The target was an archaeal adenylate kinase, an enzyme that shuttles phosphate between adenine nucleotides. The binder was a minibinder of 66 residues. Every structure and every binding effect described here was computed, not measured, and would need experiments to confirm it.

Target sequence: MGPSCVLAVSGTPGTGKTHLCAELALHGWSVLSLADLARQHGCIGAMDEKDDAAPIDVHRLADAWSPPVEGRWLVDGHLAHLLDADGIVLLRCAPAQLEQRLLERGYAKGKVQANVEWEMLAGHWSELMEFEIERPLLELDAGSMTIAELVERISAWVEAGLSGPSTAEQAAAAIDWLAESSN

Starting design: FPNIIFNLPRAVKKFKDAKSIEDIAEKITSLLFKNGLHGPFKDYKEFYDYVLEELKTNPELKAILK

Predicted starting complex, target first:
Amino acid sequence: MGPSCVLAVSGTPGTGKTHLCAELALHGWSVLSLADLARQHGCIGAMDEKDDAAPIDVHRLADAWSPPVEGRWLVDGHLAHLLDADGIVLLRCAPAQLEQRLLERGYAKGKVQANVEWEMLAGHWSELMEFEIERPLLELDAGSMTIAELVERISAWVEAGLSGPSTAEQAAAAIDWLAESSN
Amino acid sequence: FPNIIFNLPRAVKKFKDAKSIEDIAEKITSLLFKNGLHGPFKDYKEFYDYVLEELKTNPELKAILK
């Protein structure tokens, strides 16, 4: 039985967070949906008539939520990296591949473009910097790895005690899609 | 502004071959503002002016520009 651990599994929509969490659940992990947690804690904001959306108040959720103290847990959600977890698994995916995946999901072109630009800009890293989050982090290129490879990397990282460079050091070497983009 | 500090050098690397420093600033501003990555600057022009000034004065960004 490995150590108790809570991991935030985060990344742009289309990077494969939910599929990875489902596979990890076959390896002794329990999964918490960020959306379900937000609903349970009353942290879904009012529908804005102009925005046609009911956003998650992740700041308030982070204050209200007490992570489990025992067992192995995953928090699945594109804002999960903002929660008080023991570590962060940050999934990245090349913009061209992400675009294809989001189109296949039936996203409108504007929504596809918005998410692809966010991933190209390393938007999740920008949020980690904005909120000064320093927590064990494993960045993985989910577009170039099989599910088995992702599971193995995460399992090895957990067995190694979530060891690695500081979040600030990793930010300097973060996957940089802007250098590879023609736009 | 930690997210701006994180984004600016990478955005400059992307657009450094544009026609002018003003064009570089416009491209960076357009990209970052559209994505909400403009920190405390709520006005497009205010953010553009900030980016342009950084390009002119920030040694790290100037080194990227050549």

The starting design was modelled against a mostly helical face of the target, using two of its helices and the loop after the second. On helix 1, Phe6 sat among the target's Ala122, Trp125, Ser126 and Met129, with the binder's Pro2 also against Met129. Asn3 lay against the target's Ser126 and Glu130, and Asn7 hydrogen-bonded to Ser126. Further along, Arg10 formed a salt bridge with the target's Asp176 and a hydrogen bond to the backbone of Leu121, while Lys14 rested on Leu178 and hydrogen-bonded to Ser181.

On helix 2, the binder's Leu31, Lys34 and Asn35 gathered around the target's Glu117: Lys34 by a salt bridge, Asn35 by a hydrogen bond. Leu37, in the following loop, covered the target's Trp118 and Leu121. This design was the first current lead.

## Candidate 1: Leu32, Asn35 and Leu37

Three replacements were made at the end of helix 2 and in the loop after it: p.Leu32Ile, p.Asn35Trp and p.Leu37Trp. Under this trio, the predicted affinity of the binder moved sharply downward, and the current lead stayed as it was. Asn35 had hydrogen-bonded to the target's Glu117 and touched Leu121, Leu37 had covered Trp118 and Leu121, and Leu32 had only grazed Leu121. The model could not settle on a placement for the new version, so its contacts cannot be read. Two bulky tryptophans may have crowded the site, but the trio was not separated.

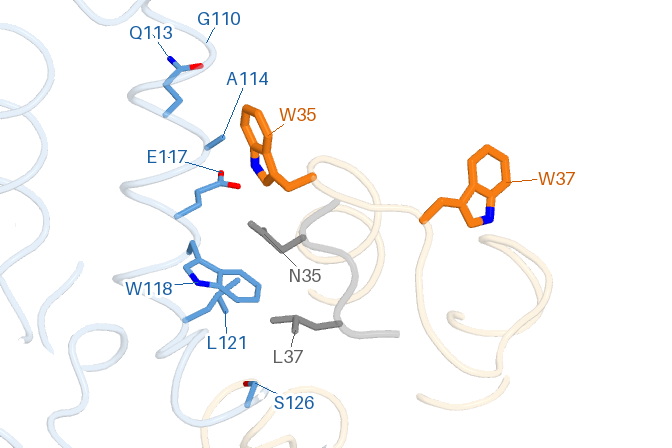
Binder replacements p.Asn35Trp and p.Leu37Trp laid onto the earlier pose, with the old side chains gray, the new ones orange and target residues including Glu117, Trp118 and Leu121 blue. Throughout, dashed lines are the polar contacts of just the one model drawn; the text counts only contacts that most of the models share.

## Candidate 2: Leu37 alone

A single replacement, p.Leu37Asn, was made in the loop after helix 2. With it, the binder was predicted to bind the target far less tightly, so the current lead did not change. Leu37 had lain against the target's Trp118 and Leu121, and no dependable placement emerged for Asn37. The likely reason is polarity: asparagine offers a polar group where two large, greasy target residues had met a greasy one.

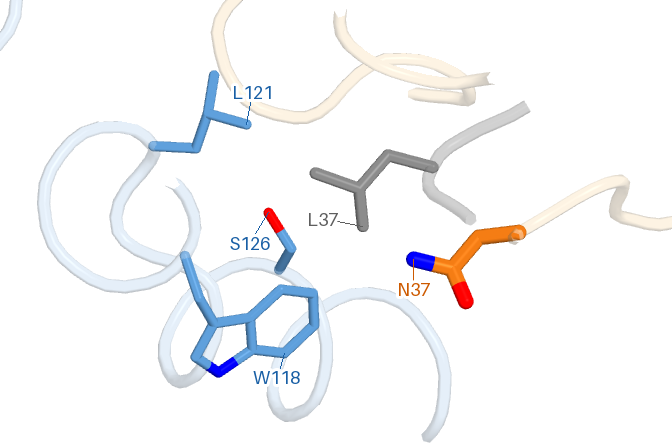
Binder replacement p.Leu37Asn laid onto the earlier pose, near the target's Trp118, Leu121 and Ser126.

## Candidate 3: Asn7, Asn35 and Leu37

This candidate joined p.Asn7Asp on helix 1 with p.Asn35Thr on helix 2 and p.Leu37Ile in the loop. With all three, the binder was expected to hold the target much less firmly, and the current lead was kept. Before the change, Asn7 hydrogen-bonded to the target's Ser126, Asn35 did the same to Glu117, and Leu37 covered Trp118 and Leu121. The new complex had no reliable pose. Isoleucine is as greasy as leucine, so lost greasiness at 37 cannot be the explanation, and the contacts do not show which replacement did the harm.

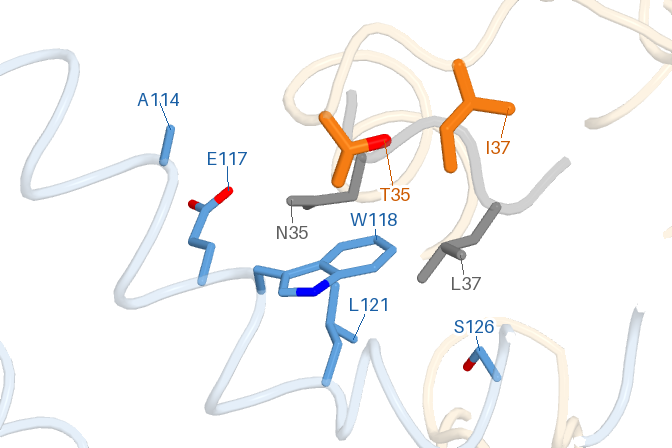
Binder replacements p.Asn35Thr and p.Leu37Ile laid onto the earlier pose, near the target's Glu117, Trp118 and Leu121.

## Candidate 4: Asn3 and Ala11

Two helix 1 positions changed: p.Asn3Tyr and p.Ala11Gly. As a variant of the current lead, this pair was predicted to be an about equally effective binder, so it was not carried forward. Tyr3 kept the old contacts with the target's Ser126 and Glu130 and added Met129. Ala11 had only brushed Leu178, and Gly11 lost even that. Elsewhere, Lys13 gained a salt bridge with the target's Asp176, while Pro2 lost Met129 and Lys14 lost its hydrogen bond to Ser181. Gains and losses may simply have offset each other.

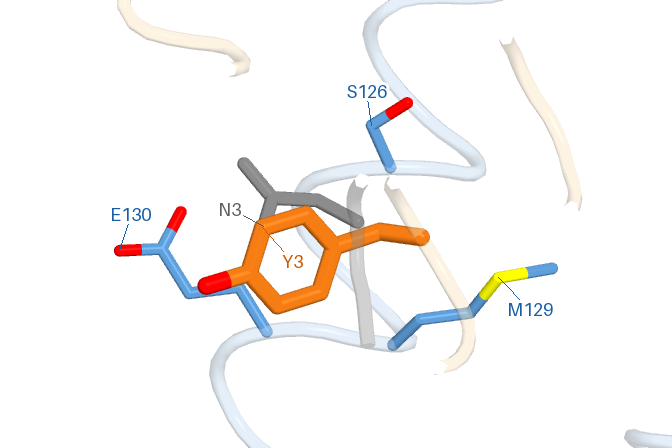
Binder replacement p.Asn3Tyr, near the target's Ser126, Met129 and Glu130.

## Candidate 5: Ala18

One replacement, p.Ala18Ser, was made in the loop after helix 1. Under it, the predicted affinity of the binder moved upward, and this version became the current lead. Neither the old alanine nor the new serine had a lasting contact with the target. The one nearby gain was indirect: the binder's Phe6 now also touched the target's Ala174. That is thin evidence, and the contacts do not really explain the improvement.

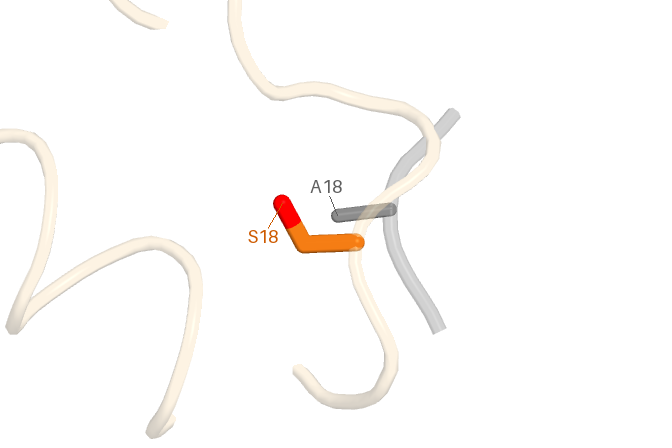
Binder replacement p.Ala18Ser, with no target residue close enough to be drawn.

## Candidate 6: Arg10

The single replacement p.Arg10Lys fell in the middle of helix 1. With it, the binder was predicted to bind the target less tightly, and the current lead remained. Arg10 had formed a salt bridge with the target's Asp176 and also lain against Leu178, whereas Lys10 came without a trustworthy pose. Lysine carries the same positive charge, so charge alone was apparently not enough here; arginine's larger, flatter head group probably mattered too.

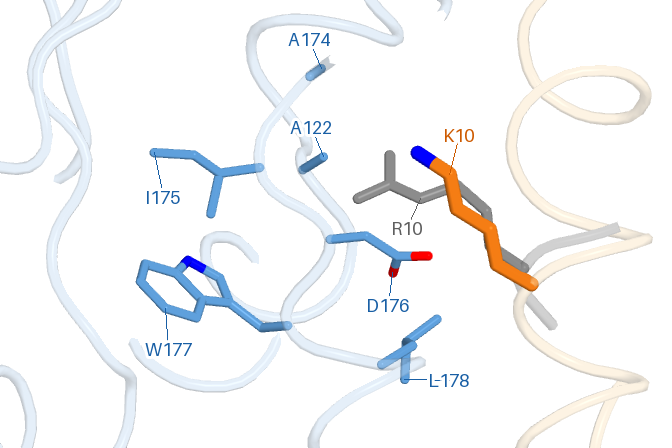
Binder replacement p.Arg10Lys, near target residues including Asp176 and Leu178.

## Candidate 7: Phe6, Lys14 and Leu32

Here p.Phe6Tyr and p.Lys14Arg on helix 1 were combined with p.Leu32Phe on helix 2. With the three together, the binder was modelled as holding the target less firmly, and the current lead stood. Phe6 had been surrounded by the target's Ala122, Trp125, Met129, Ala171 and Ala174, Lys14 had rested on Leu178, and Leu32 had made only slight contact with Leu121. The new contacts could not be resolved. Tyrosine's added hydroxyl may have suited those greasy surroundings poorly, though the other two replacements could share the blame.

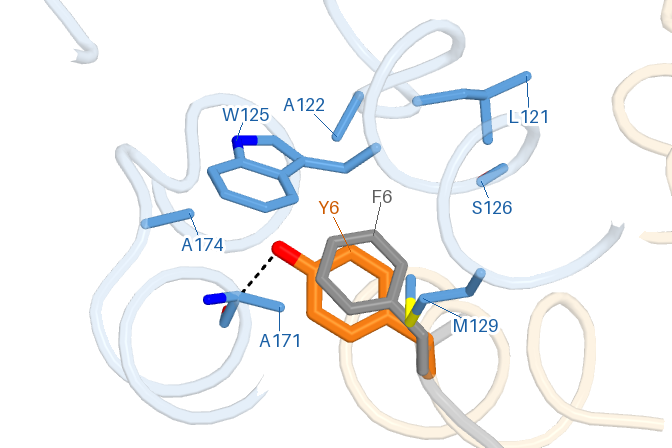
Binder replacement p.Phe6Tyr, near target residues including Ala122, Trp125, Met129 and Ala171.

## Candidate 8: Leu31 and Asn35

Both replacements, p.Leu31Val and p.Asn35Arg, were on helix 2. As a variant of the current lead, this candidate was predicted to be a much weaker binder, and it was dropped. Leu31 had lain against the target's Glu117 and Leu121; Asn35 had hydrogen-bonded to Glu117 and touched Trp118 and Leu121. No firm pose replaced them. Arg35 would carry a charge opposite to Glu117's, so simple repulsion from that residue is not the answer. Valine's smaller side chain may have covered less, but the pair was not separated.

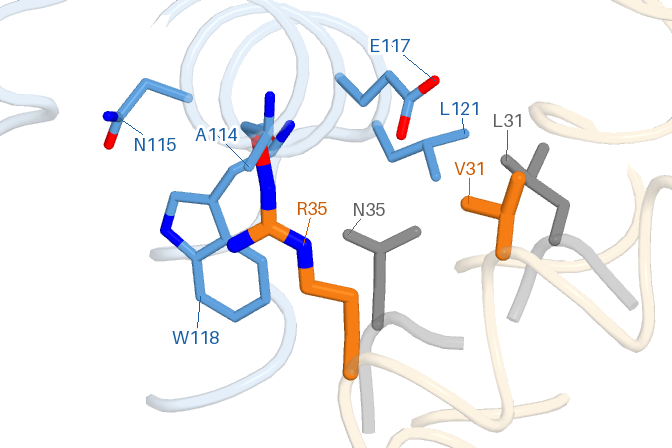
Binder replacements p.Leu31Val and p.Asn35Arg, near the target's Glu117, Trp118 and Leu121.

## Candidate 9: Pro2 and Lys14

Two tyrosines were placed on helix 1 by p.Pro2Tyr and p.Lys14Tyr. Under this pair, the predicted affinity of the binder moved downward, leaving the current lead in place. Pro2 had touched the target's Met129 and Lys14 had rested on Leu178. Since the model gave no clear placement for either tyrosine, the contacts do not reveal which replacement hurt, or why.

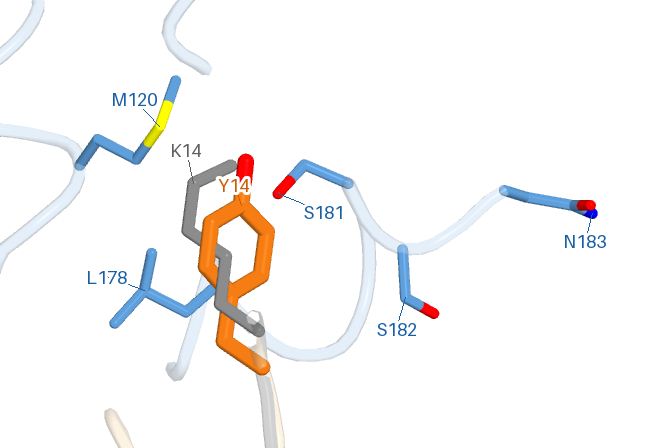
Binder replacement p.Lys14Tyr, near target residues including Met120, Leu178 and Ser181.

## Candidate 10: Asn3, Asn7 and Lys13

Helix 1 took three replacements: p.Asn3His, p.Asn7Met and p.Lys13Leu. With them, the binder was predicted to bind the target less tightly, so the current lead was retained. Asn3 had lain against the target's Ser126, Asn7 had hydrogen-bonded to that same serine, and Lys13 had rested on Ala179. The new arrangement was too uncertain to read. Methionine could not have kept the hydrogen bond through its side chain as asparagine had, but with three changes at once that is only one possible cause.

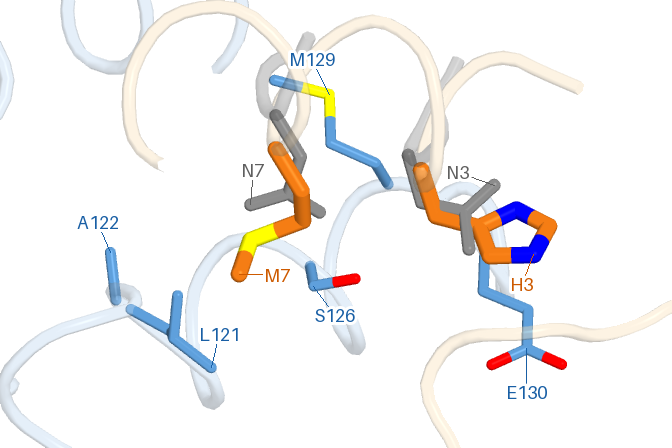
Binder replacements p.Asn3His and p.Asn7Met, near target residues including Ser126, Met129 and Glu130.

## Candidate 11: Asn3, Phe6 and Ala11

Again on helix 1, p.Asn3Glu, p.Phe6Trp and p.Ala11Arg were introduced together. With this set, the binder was expected to hold the target far less firmly, and the current lead was unchanged. Asn3 had touched the target's Ser126, Phe6 had filled the space among Ala122, Trp125, Met129, Ala171 and Ala174, and Ala11 had just reached Leu178. No usable pose followed. Glu3 would bring a negative charge towards the target's own Glu130, a plausible source of repulsion, but the larger Trp6 and Arg11 were never tested apart from it.

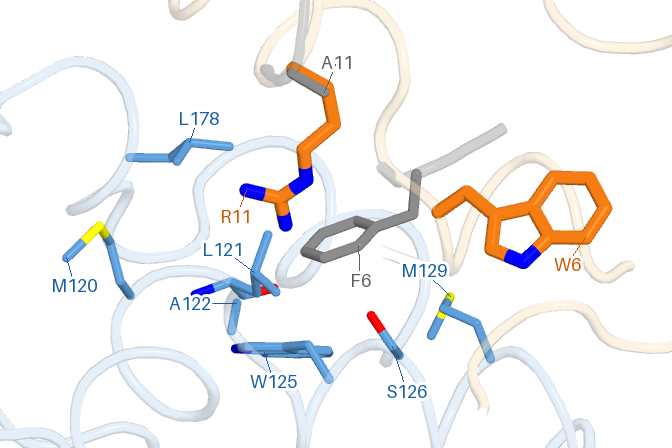
Binder replacements p.Phe6Trp and p.Ala11Arg laid onto the earlier pose, near target residues including Trp125, Met129 and Leu178.

## Candidate 12: Asn3 and Ala11

The same two positions as in candidate 4 received different residues: p.Asn3Gly and p.Ala11Leu. As a variant of the current lead, this pair was predicted to be a much stronger binder, and it became the current lead. Gly3 hydrogen-bonded through its backbone to the target's Ser126 and Glu130, where Asn3 had only touched Ser126. Leu11 lay against Leu121 and Leu178, a greasy side chain meeting greasy neighbors, which probably helped. Asn7 lost its hydrogen bond to Ser126. The pair arrived together, so the gain cannot be divided between them.

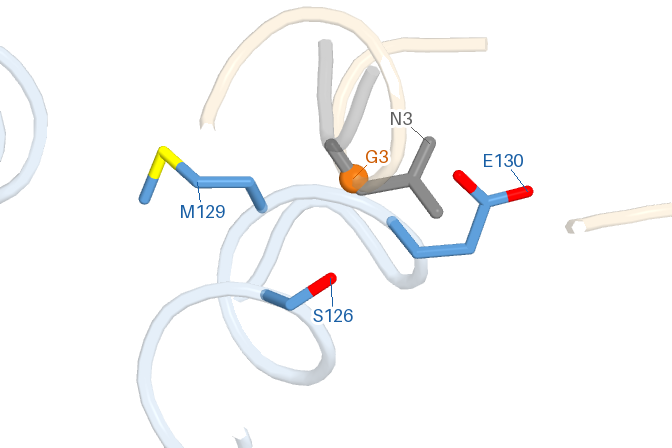
Binder replacement p.Asn3Gly, near the target's Ser126, Met129 and Glu130.

## Candidate 13: Gly3, Asn7 and Ala63

This candidate combined p.Gly3Pro and p.Asn7Leu on helix 1 with p.Ala63Glu on helix 4. Under the three, the predicted affinity of the binder moved downward, and the current lead stayed. Pro3 touched the target's Ser126, Met129 and Glu130 but gave up the backbone hydrogen bonds of Gly3, a likely cost. Leu7 lay against Leu121, where Asn7 had made only light contact with Leu121 and Ser126. Position 63 did not meet the target in either form. Phe1 gained Glu130, and Phe6 lost Ala171.

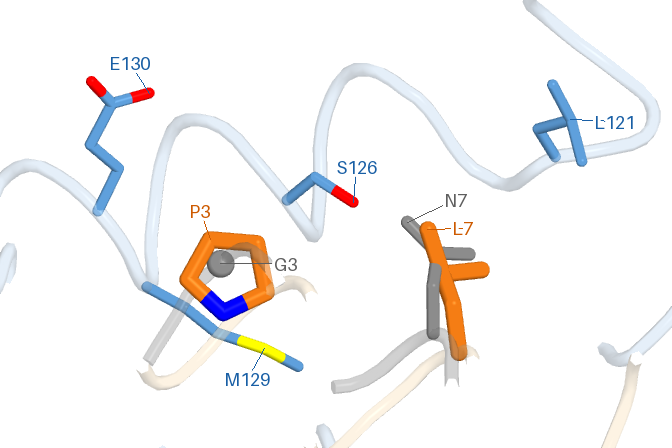
Binder replacements p.Gly3Pro and p.Asn7Leu, near the target's Leu121, Ser126, Met129 and Glu130.

## Candidate 14: Leu61

A lone replacement, p.Leu61Ile, was made on helix 4, away from the target. With it, the binder was predicted to bind the target far less tightly, and the current lead held its place. Neither residue touched the target, yet the whole binder was modelled in a shifted position. Gly3 lost its backbone hydrogen bond to the target's Glu130, and Leu11 lost Leu121; Pro2 and Asn7 picked up new hydrogen bonds to Ser126 and to the backbone of Leu121. Why so mild a change had so large an effect is not clear from the contacts.

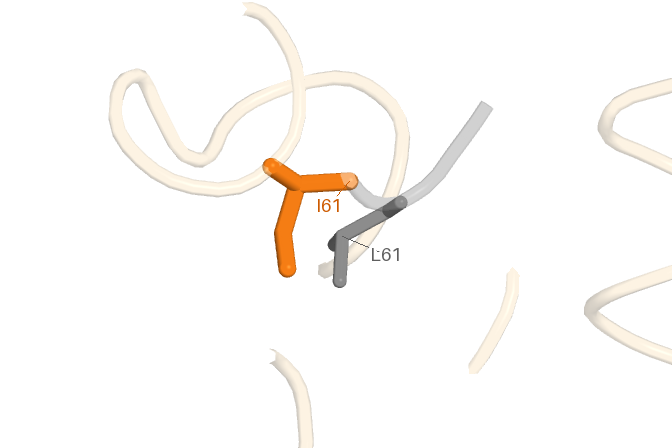
Binder replacement p.Leu61Ile, with no target residue close enough to be drawn.

## Candidate 15: Asn7, Tyr44 and Lys45

The replacement p.Asn7Leu returned, now with p.Tyr44Val and p.Lys45Gln on helix 3. With these three, the binder was predicted to hold the target more firmly, and this version became the current lead. Leu7 lay against the target's Ser126, while positions 44 and 45 had no target contact before or after. Arg10 gained side-chain hydrogen bonds to the backbone of Ala174 and Ile175, which may account for part of the gain, although Leu11 lost its contact with Leu121. Credit cannot be assigned to any one replacement.

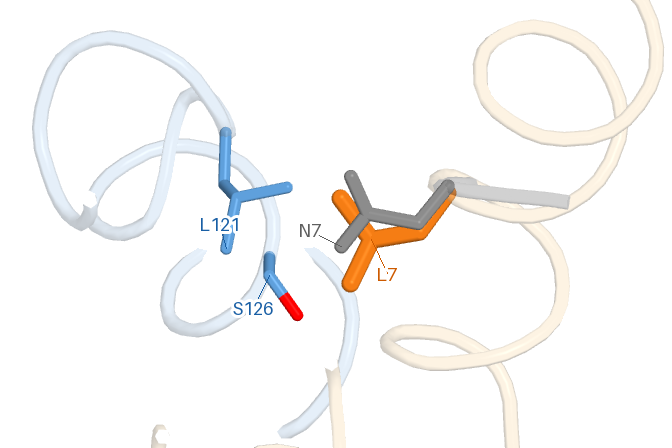
Binder replacement p.Asn7Leu, near the target's Leu121 and Ser126.

## Candidate 16: Gly3 and Leu11

On helix 1, p.Gly3Pro was paired with p.Leu11Ala. As a variant of the current lead, this candidate was predicted to be a much weaker binder, and it was set aside. Gly3 had made backbone hydrogen bonds to the target's Ser126 and Glu130, and Leu11 had sat at the edge of Leu121 and Leu178. The new pose was unresolved. Proline's reduced capacity for backbone hydrogen bonding is a likely contributor, but the smaller Ala11 may have mattered as well.

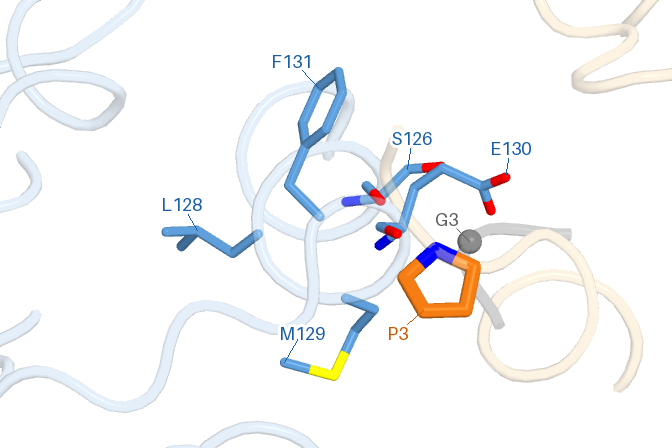
Binder replacement p.Gly3Pro laid onto the earlier pose, near target residues including Ser126, Met129 and Glu130.

## Candidate 17: Leu8, Glu46 and Leu55

Three positions without target contacts changed: p.Leu8Val on helix 1, and p.Glu46Asp and p.Leu55Ala on helix 3. Under them, the predicted affinity of the binder moved steeply downward, and the current lead was kept. The effects at the interface were indirect: Phe6 lost the target's Ala122 and Ser126, and Arg10 lost its hydrogen bond to the backbone of Ala174, while Leu11 regained Leu121. All three new side chains are smaller, which may have loosened the binder's own packing, but the contacts cannot confirm it.

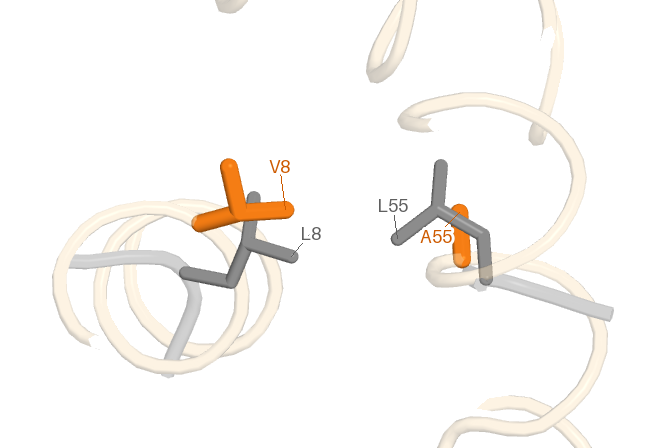
Binder replacements p.Leu8Val and p.Leu55Ala, the old binder laid onto the new pose, with no target residue close enough to be drawn.

## Candidate 18: Arg10 and Asn35

The replacement p.Arg10Pro on helix 1 was joined by p.Asn35Arg on helix 2. With both, the binder was predicted to bind the target far less tightly, and the current lead was not replaced. Arg10 had held the target's Asp176 by a salt bridge and the backbone of Ala174 and Ile175 by hydrogen bonds; Asn35 had hydrogen-bonded to Glu117. No dependable pose was found. Proline has no charge to offer Asp176, a probable loss, though Arg35 may have added to it.

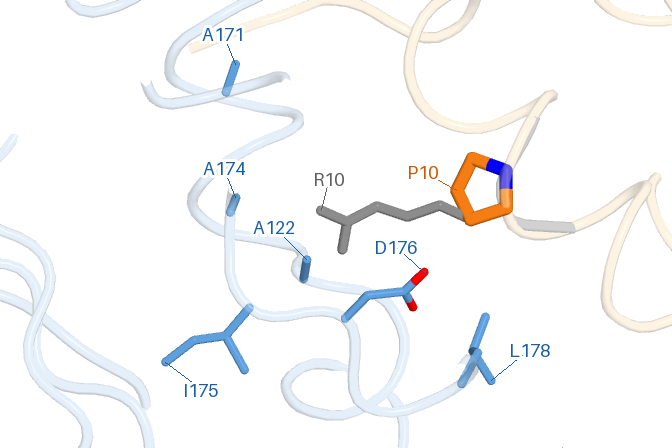
Binder replacement p.Arg10Pro laid onto the earlier pose, near target residues including Ala174, Ile175 and Asp176.

## What this target wants from a binder

The overall best was the version from candidate 15, predicted to bind far more tightly than the starting design. It carried p.Asn3Gly, p.Asn7Leu, p.Ala11Leu, p.Ala18Ser, p.Tyr44Val and p.Lys45Gln.

Final design: FPGIIFLLPRLVKKFKDSKSIEDIAEKITSLLFKNGLHGPFKDVQEFYDYVLEELKTNPELKAILK

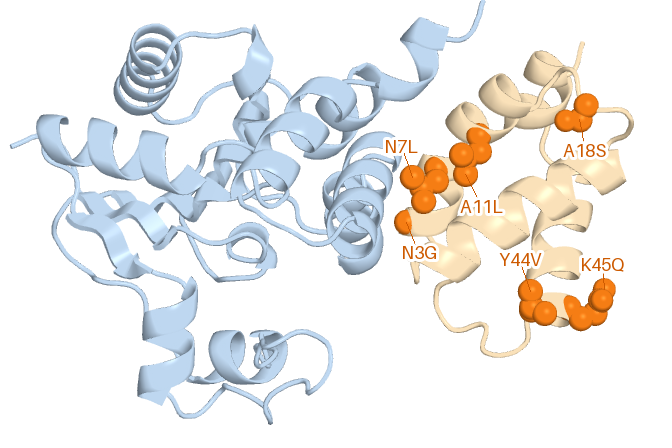
The whole final complex, with the target pale blue, the binder pale orange and the side chains that differ from the starting design shown as orange spheres.

The predictions favored a greasy residue at binder position 37, against the target's Trp118 and Leu121. Asparagine there was costly on its own; tryptophan and isoleucine also failed, but only in company. They favored arginine at position 10, facing Asp176: even lysine, tested alone, was worse.

Other lessons are less certain, because the replacements came in groups. Phenylalanine at position 6 suited the greasy pocket around Trp125 and Met129, and neither tyrosine nor tryptophan came through in its place. Asparagine at 35, beside Glu117, outlasted tryptophan, threonine and arginine. Leu31 and Lys34 also met Glu117; valine at 31 fared badly in a pair, and Lys34 was never varied. Glycine at 3 looked useful for its backbone hydrogen bonds, and proline there was in two losing groups. Leucine at 11 arrived with a large gain, and leucine at 7 was in one losing group and one winning group.

The predictions also advise care away from the interface. Leu61 touched nothing on the target, yet a mild replacement there was costly, while serine at 18 helped for reasons the contacts do not show.